# Nanobody side chains at a helix and strand surface of acylphosphatase

The site on this Bacteroidales acylphosphatase posed a mixed chemical problem: a binder had to cover a tryptophan and nearby valines while accommodating the charged side chains and polar backbone around them.

Target: MKSVAITVKGRVQGVGYRFFILRHAKELGVKGFVKNLTNGDVYIEATGTPEQIDTLVKHCWSGPISSIVKEVIVEDSPNAHSSLFAIIS

Starting nanobody: QLQLVESGGGLVQPGGSLRLSCEASGFTFIIDIMGWYRQAPGKQRELVAFIFIGGNTRYADSVKGRFTISRDNAKNTVYLQMNSLRPEDTAIYYCAAIIIGGGYYGDYWGKGTPVTVSS

A model of the two together, with the target as the first chain:
């Protein structure tokens, strides 16, 4: 199991991005959350197998059709998650 | 040593075309996402285009229909065909390689190749 913190930069708020991530995280079985940041970024914390996390990161780069992803920053995180993936505020 | 080397930049008149190339060397695997960013003097770096290992592409709105990204996975090489060039396309164009997996999440950048569109 692996835990990461992901920051997504670009046109990623108000375009369905968090719901896109929620759907894929639930399909993968990844635990954690996604939220909007006040600076316009989307922030994710996720716990899963290395393969699940790799797949989630690929989705972060893709984004929904109306988004424009400019950068995805992935860092190791000490915060392990066991709760079902959710959008939070 | 991991390196990205851009080529194909230069001076071109409006309406002209250029083809940029970027070869990624020192990688023992096919890179997940390759792409192009550009930075004009006094402006922030902006996305131009990405291409994923499976061939899917993404373009900035400003270049859709004029630019085409492609890749040769066997050579870890990415190309940008730039048609109908405009003065606002003037910038340094940077190749990017984005790696996902293998215990690594990061990006590598070339030194850039200048493109000037001027009459």

Nothing was measured in a laboratory; all structures and effects were computational predictions. Numbering is sequential along each chain and follows no antibody scheme.

Initially, binder I33, F50, F52 and I98 surrounded target W61, while binder I100 and Y105 met the same helix at target D54 and V57. Each step altered the incumbent, the best nanobody so far.

## Step 1: F50M and G101N

Against the target, the F50M/G101N variant was predicted to perform better than the start, and became the incumbent. In CDR2, flexible M50 kept the phenylalanine's contact with target W61, perhaps fitting it more closely. In CDR3, N101 only grazed target D54, but the neighboring G102 backbone gained a hydrogen bond to it. Neither change could be credited alone.

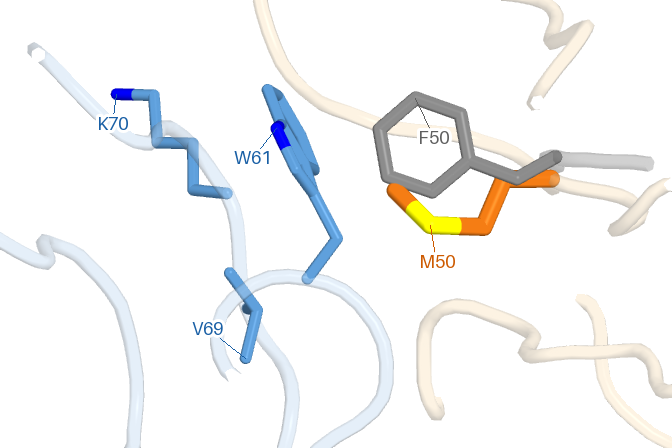
F50M near target W61, V69 and K70, with the old side chain gray, the new one orange and target residues blue. The close-ups each come from a single predicted structure, whose polar contacts are dashed; the text goes by what most predictions agree on, which may be fewer bonds.

## Step 2: Y104S and Y105I

What Y104S and Y105I did was sharply reduce predicted binding. In CDR3, Y104 had no steady contact, whereas Y105 had hydrogen-bonded to target D54 and rested on target V57 and V74. The variant could not be placed reliably, plausibly because isoleucine lacks tyrosine's reach and hydroxyl.

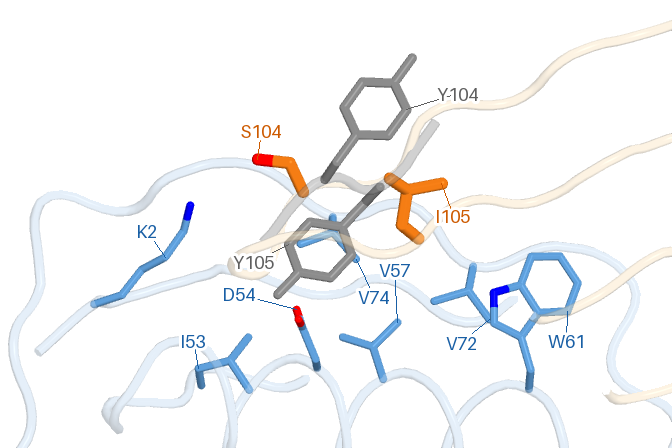
Y104S and Y105I near target D54, V57, W61 and V74.

## Step 3: N101G and Y105I

The pair N101G and Y105I greatly worsened modelled binding. No dependable complex emerged. Since N101G merely restored the starting glycine at a marginal contact, loss of the tyrosine was the likelier cause.

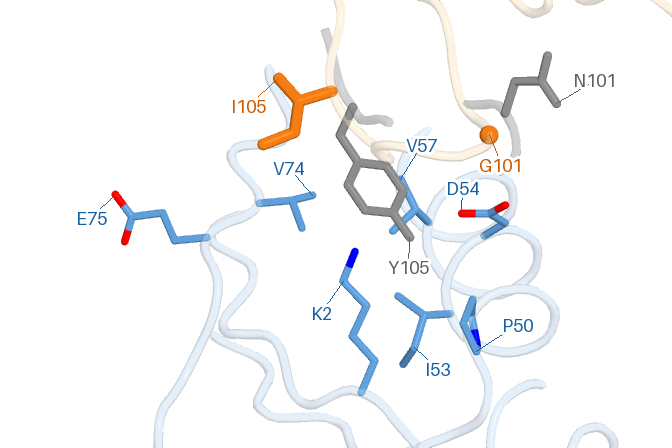
N101G and Y105I near target D54, V57 and V74.

## Step 4: R58S and Y59K

The predicted affinity of the R58S/Y59K variant came out far behind the incumbent's. In CDR2, R58 had hydrogen-bonded to target S62 and the backbone of S62 and G63, while binder Y59 only brushed target I68. Serine was probably too short to replace those bonds, although the variant's placement was uncertain.

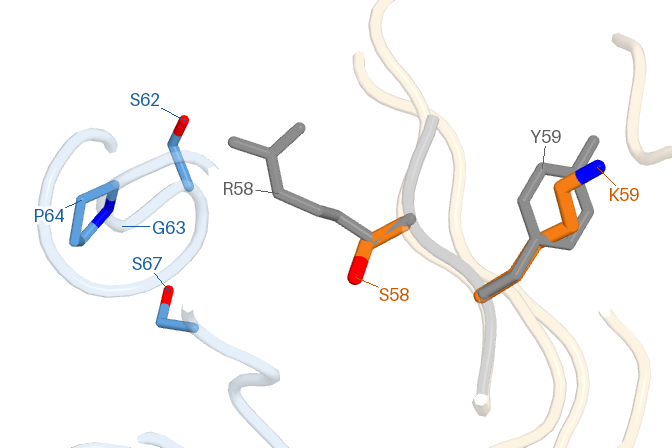
R58S and Y59K, overlaid on the earlier pose, near target S62, G63 and P64.

## Step 5: Y59F and I100R

The Y59F/I100R variant performed far worse than the incumbent in the prediction. Binder I100 had lain against target D54, V57 and K58, and no reliable arrangement was found for the variant. Arginine may have suited neither the nonpolar valine nor the positive lysine; Y59F removed only a peripheral hydroxyl.

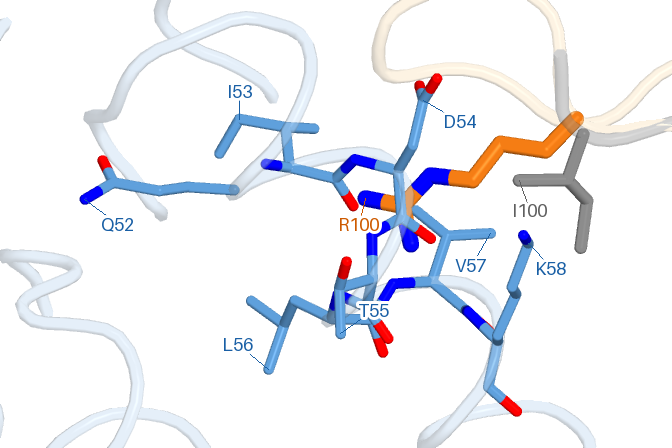
I100R, overlaid on the earlier pose, near target D54, V57 and K58.

## Step 6: F52Y and I98V

Together, F52Y and I98V cut expected binding severely. Both original residues had touched target W61, with F52 also meeting target S62. The variant had no trustworthy docking position. An added hydroxyl in a snug contact, a shortened aliphatic chain, or both could have been responsible.

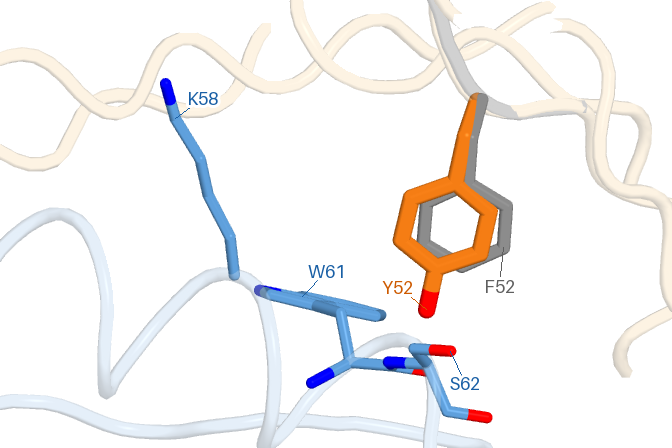
F52Y, overlaid on the earlier pose, near target K58, W61 and S62.

## Step 7: N101G and D107R

Combining N101G with D107R improved predicted binding, and both were carried forward. In CDR3, D107 had made no steady contact; R107 formed a salt bridge with target E71 and a hydrogen bond to the target K70 backbone. Position 101 stayed marginal, so the long, positive side chain probably supplied the gain.

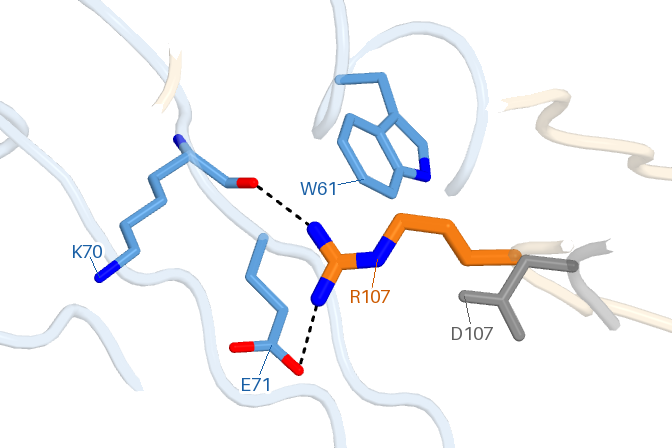
D107R near target W61, K70 and E71.

## Step 8: M50F and Y105I

Set against the incumbent, the computed affinity of M50F/Y105I fell far behind. The restored F50 still met target W61. Binder I105 kept contact with target V74 but lost D54 and V57, suggesting that it was too small to span the tyrosine's patch.

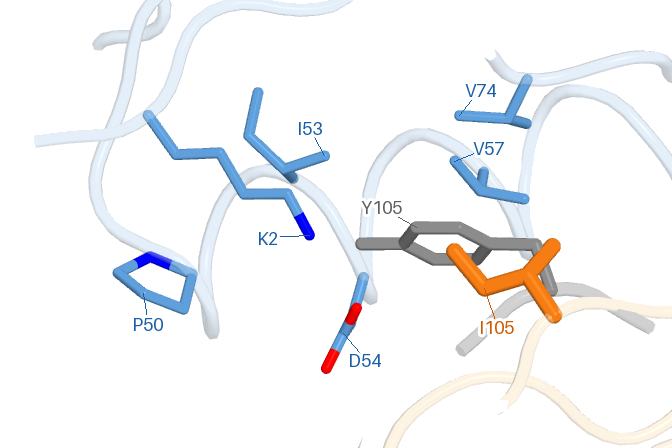
Y105I near target D54, V57 and V74.

## Step 9: D32H and G102A

The D32H/G102A variant was predicted to outperform the incumbent and replaced it. In CDR1, H32 lay against target K58, giving up the aspartate's salt bridge. The A102 backbone hydrogen-bonded to target D54, which G102 had only skimmed in the preceding incumbent, while binder R58 lost its bond to target G63. Alanine may have steadied the loop, but these mixed contacts did not clearly explain the gain.

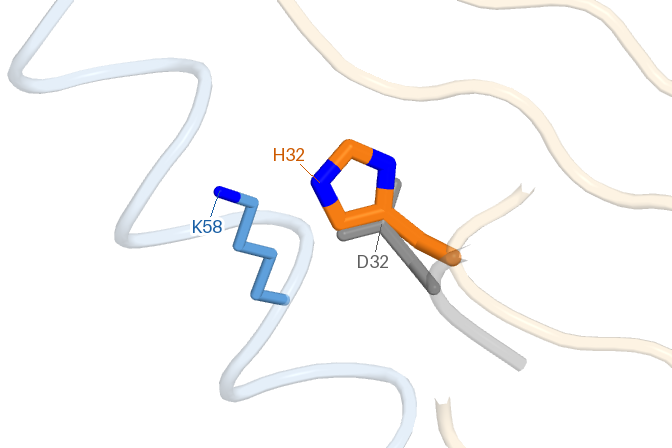
D32H beside target K58.

## Step 10: N56R and Y104S

The effect of N56R with Y104S was to reduce modelled binding. In CDR2, R56 gained a hydrogen bond to target S62, and binder R58 recovered its bond to target G63. Binder S104 lost the tyrosine's faint contact with target D54. The added bonds may not have repaid the cost of shedding water.

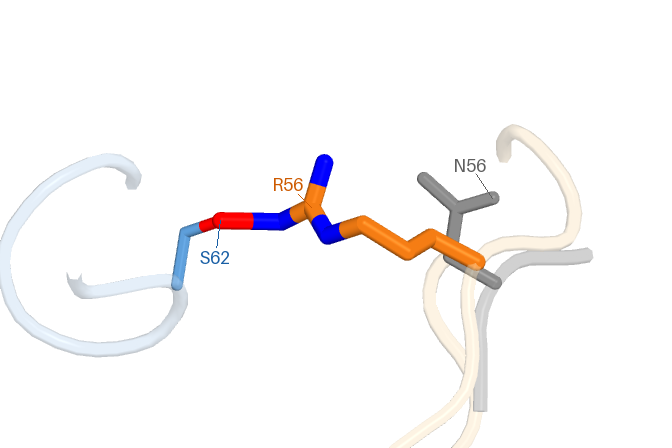
N56R beside target S62.

## Step 11: M50F and N56R

Pairing M50F with N56R worsened predicted binding. The same hydrogen bonds to target S62 and G63 appeared, and binder F50 lay on target W61 as methionine had. The contacts did not explain the decline.

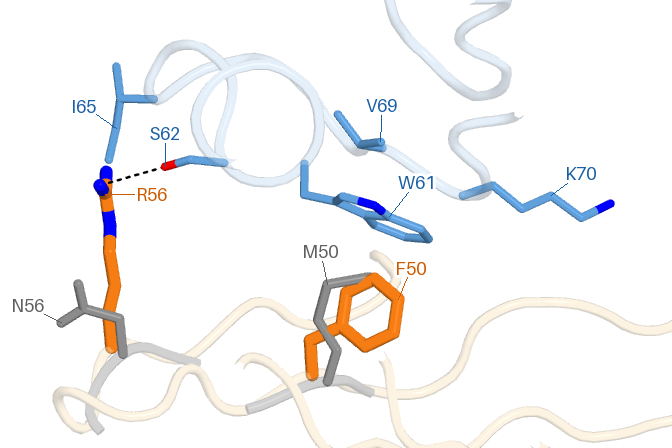
M50F and N56R near target W61, S62 and V69.

## Step 12: M50F and Y105I

Retested on the current incumbent, M50F/Y105I came out far behind in expected affinity. Here binder Y105 had hydrogen-bonded to target W61 and the target V72 backbone. Isoleucine retained contact with target V57 and V74 but could form neither bond. Binder F50 still met target W61, so the missing hydroxyl offered the more visible explanation.

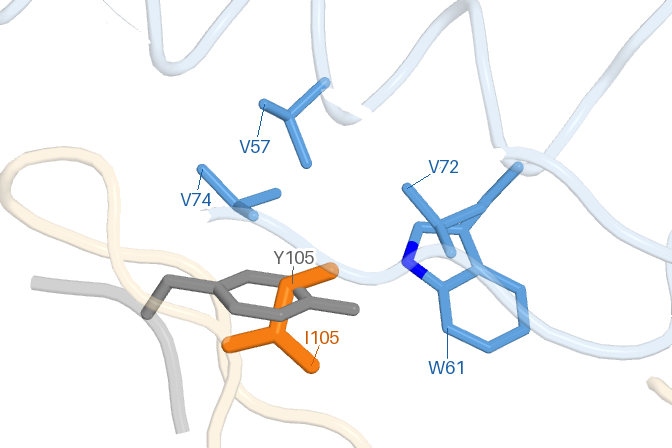
Y105I near target V57, W61, V72 and V74.

## Step 13: F52W and G103L

Against the target, F52W/G103L was computed to perform far worse than the incumbent. Binder W52 preserved the contacts with target W61 and S62, but L103 lost the glycine's backbone hydrogen bonds to target K2 and D54. Leucine may have disfavored a loop shape open to glycine. New contacts from binder R58 to target G63 and binder I100 to target W61 did not compensate.

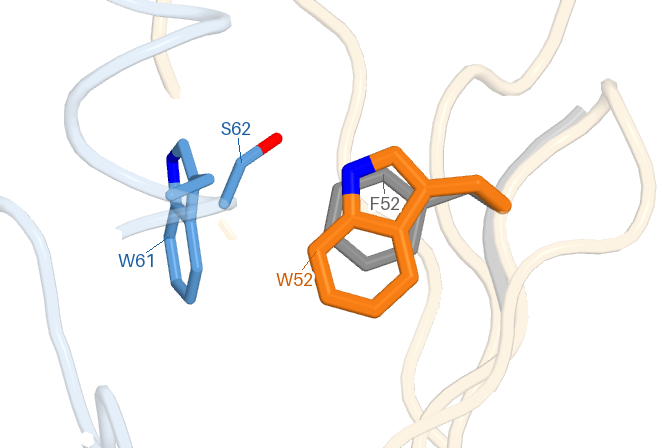
F52W near target W61 and S62.

## Step 14: M50F and Y104S

What M50F and Y104S did was lower predicted binding. Position 50 stayed on target W61, and position 104 lost its light touch on target D54. Every pairing of M50F, N56R and Y104S had now fallen behind, so no single one accounted for all those declines.

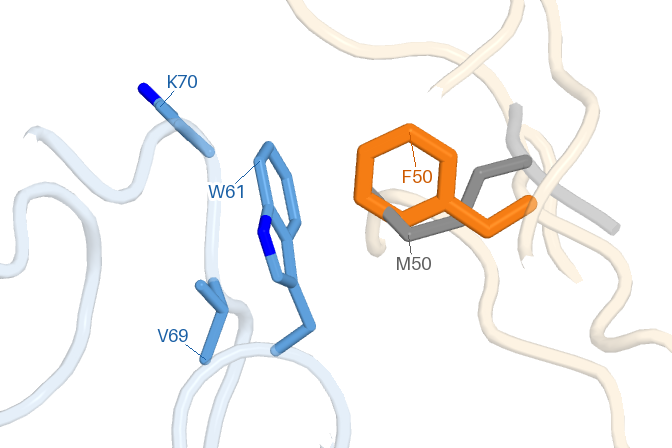
M50F near target W61, V69 and K70.

## Step 15: I98M and Y105I

The combination of I98M and Y105I greatly weakened modelled binding. Both original residues had engaged target W61, and the variant could not be positioned with confidence. Because every earlier Y105I variant had also fared very poorly, this revealed little about methionine at 98.

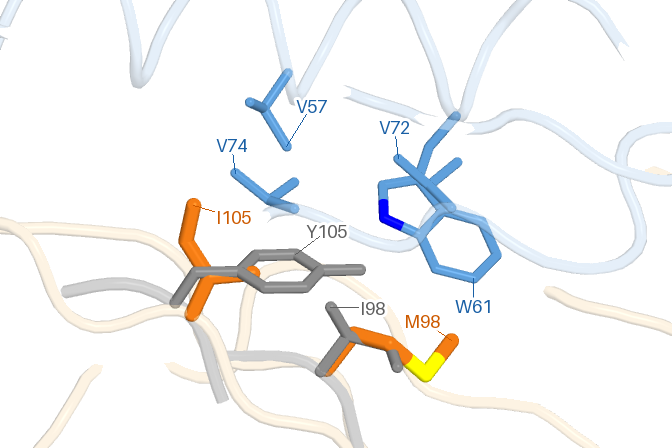
I98M and Y105I near target V57, W61, V72 and V74.

## Step 16: I98M and I100E

The predicted affinity of I98M/I100E trailed the incumbent's by a wide margin. The isoleucines had covered the target helix from D54 to W61, and their replacements gave no reliable complex. Glutamate may have been repelled by target D54 or costly to bury against V57, although I98M could have contributed.

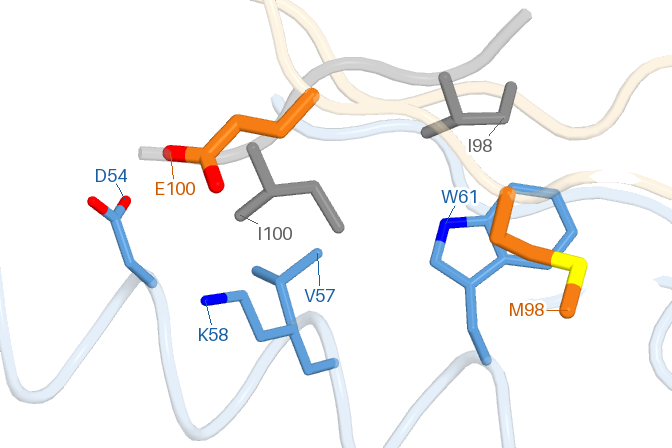
I98M and I100E near target D54, V57, K58 and W61.

## Step 17: M50D and G101D

The M50D/G101D variant was predicted to perform far worse than the incumbent. Its binding geometry was unresolved. One aspartate replaced a nonpolar partner of target W61 and the other a glycine near acidic target D54, so buried charge and repulsion were both plausible causes.

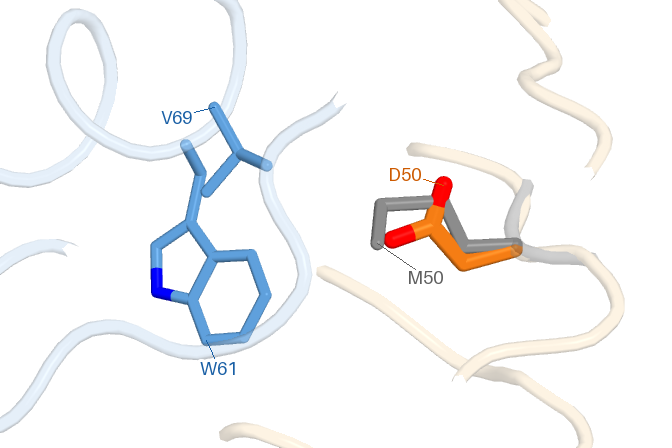
M50D, overlaid on the earlier pose, near target W61 and V69.

## The design carrying D32H, F50M, G102A and D107R

The best design overall came from step 9. It had a confidently modelled interface and was predicted to bind far better than the start. G101N had been reversed along the way.

Final nanobody: QLQLVESGGGLVQPGGSLRLSCEASGFTFIIHIMGWYRQAPGKQRELVAMIFIGGNTRYADSVKGRFTISRDNAKNTVYLQMNSLRPEDTAIYYCAAIIIGAGYYGRYWGKGTPVTVSS

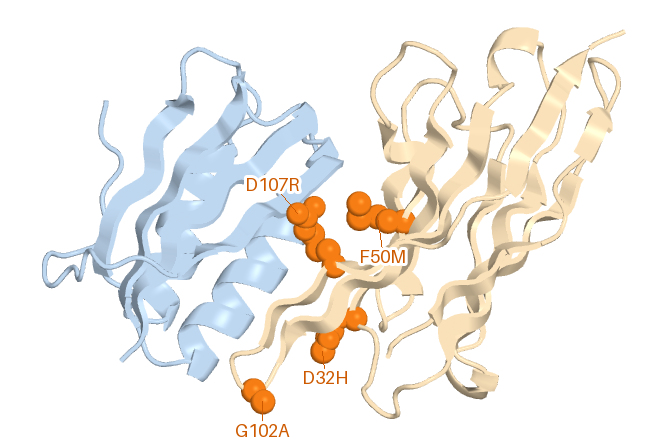
The final complex, with the target pale blue, the binder pale orange and side chains differing from the start as orange spheres.

The predictions favored a nonpolar cradle for target W61, built from binder I33, M50, F52 and I98, with aliphatic I100 further along the helix. At binder position 105 they favored tyrosine, whose ring covered target V57 and V74 while it also formed hydrogen bonds.

Around this core, the preferred design offered complementary charges: binder R107 to target E71, and framework D61 to target R11, although binder K64 put a like charge nearby. Binder H32 rested on target K58, binder Y37 bonded to the target K70 backbone, and small residues at binder 102 and 103 presented their backbone to target D54. Binder I33, Y37, D61 and K64 were never varied.

The predictions argued against isoleucine at binder 105, charge at 100, aspartate at 50, bulk at 103, larger aromatics at 52 and shortening R58, and extra hydrogen bonds near target S62 did not ensure a gain. Because changes always came in pairs, each of these preferences remains an inference.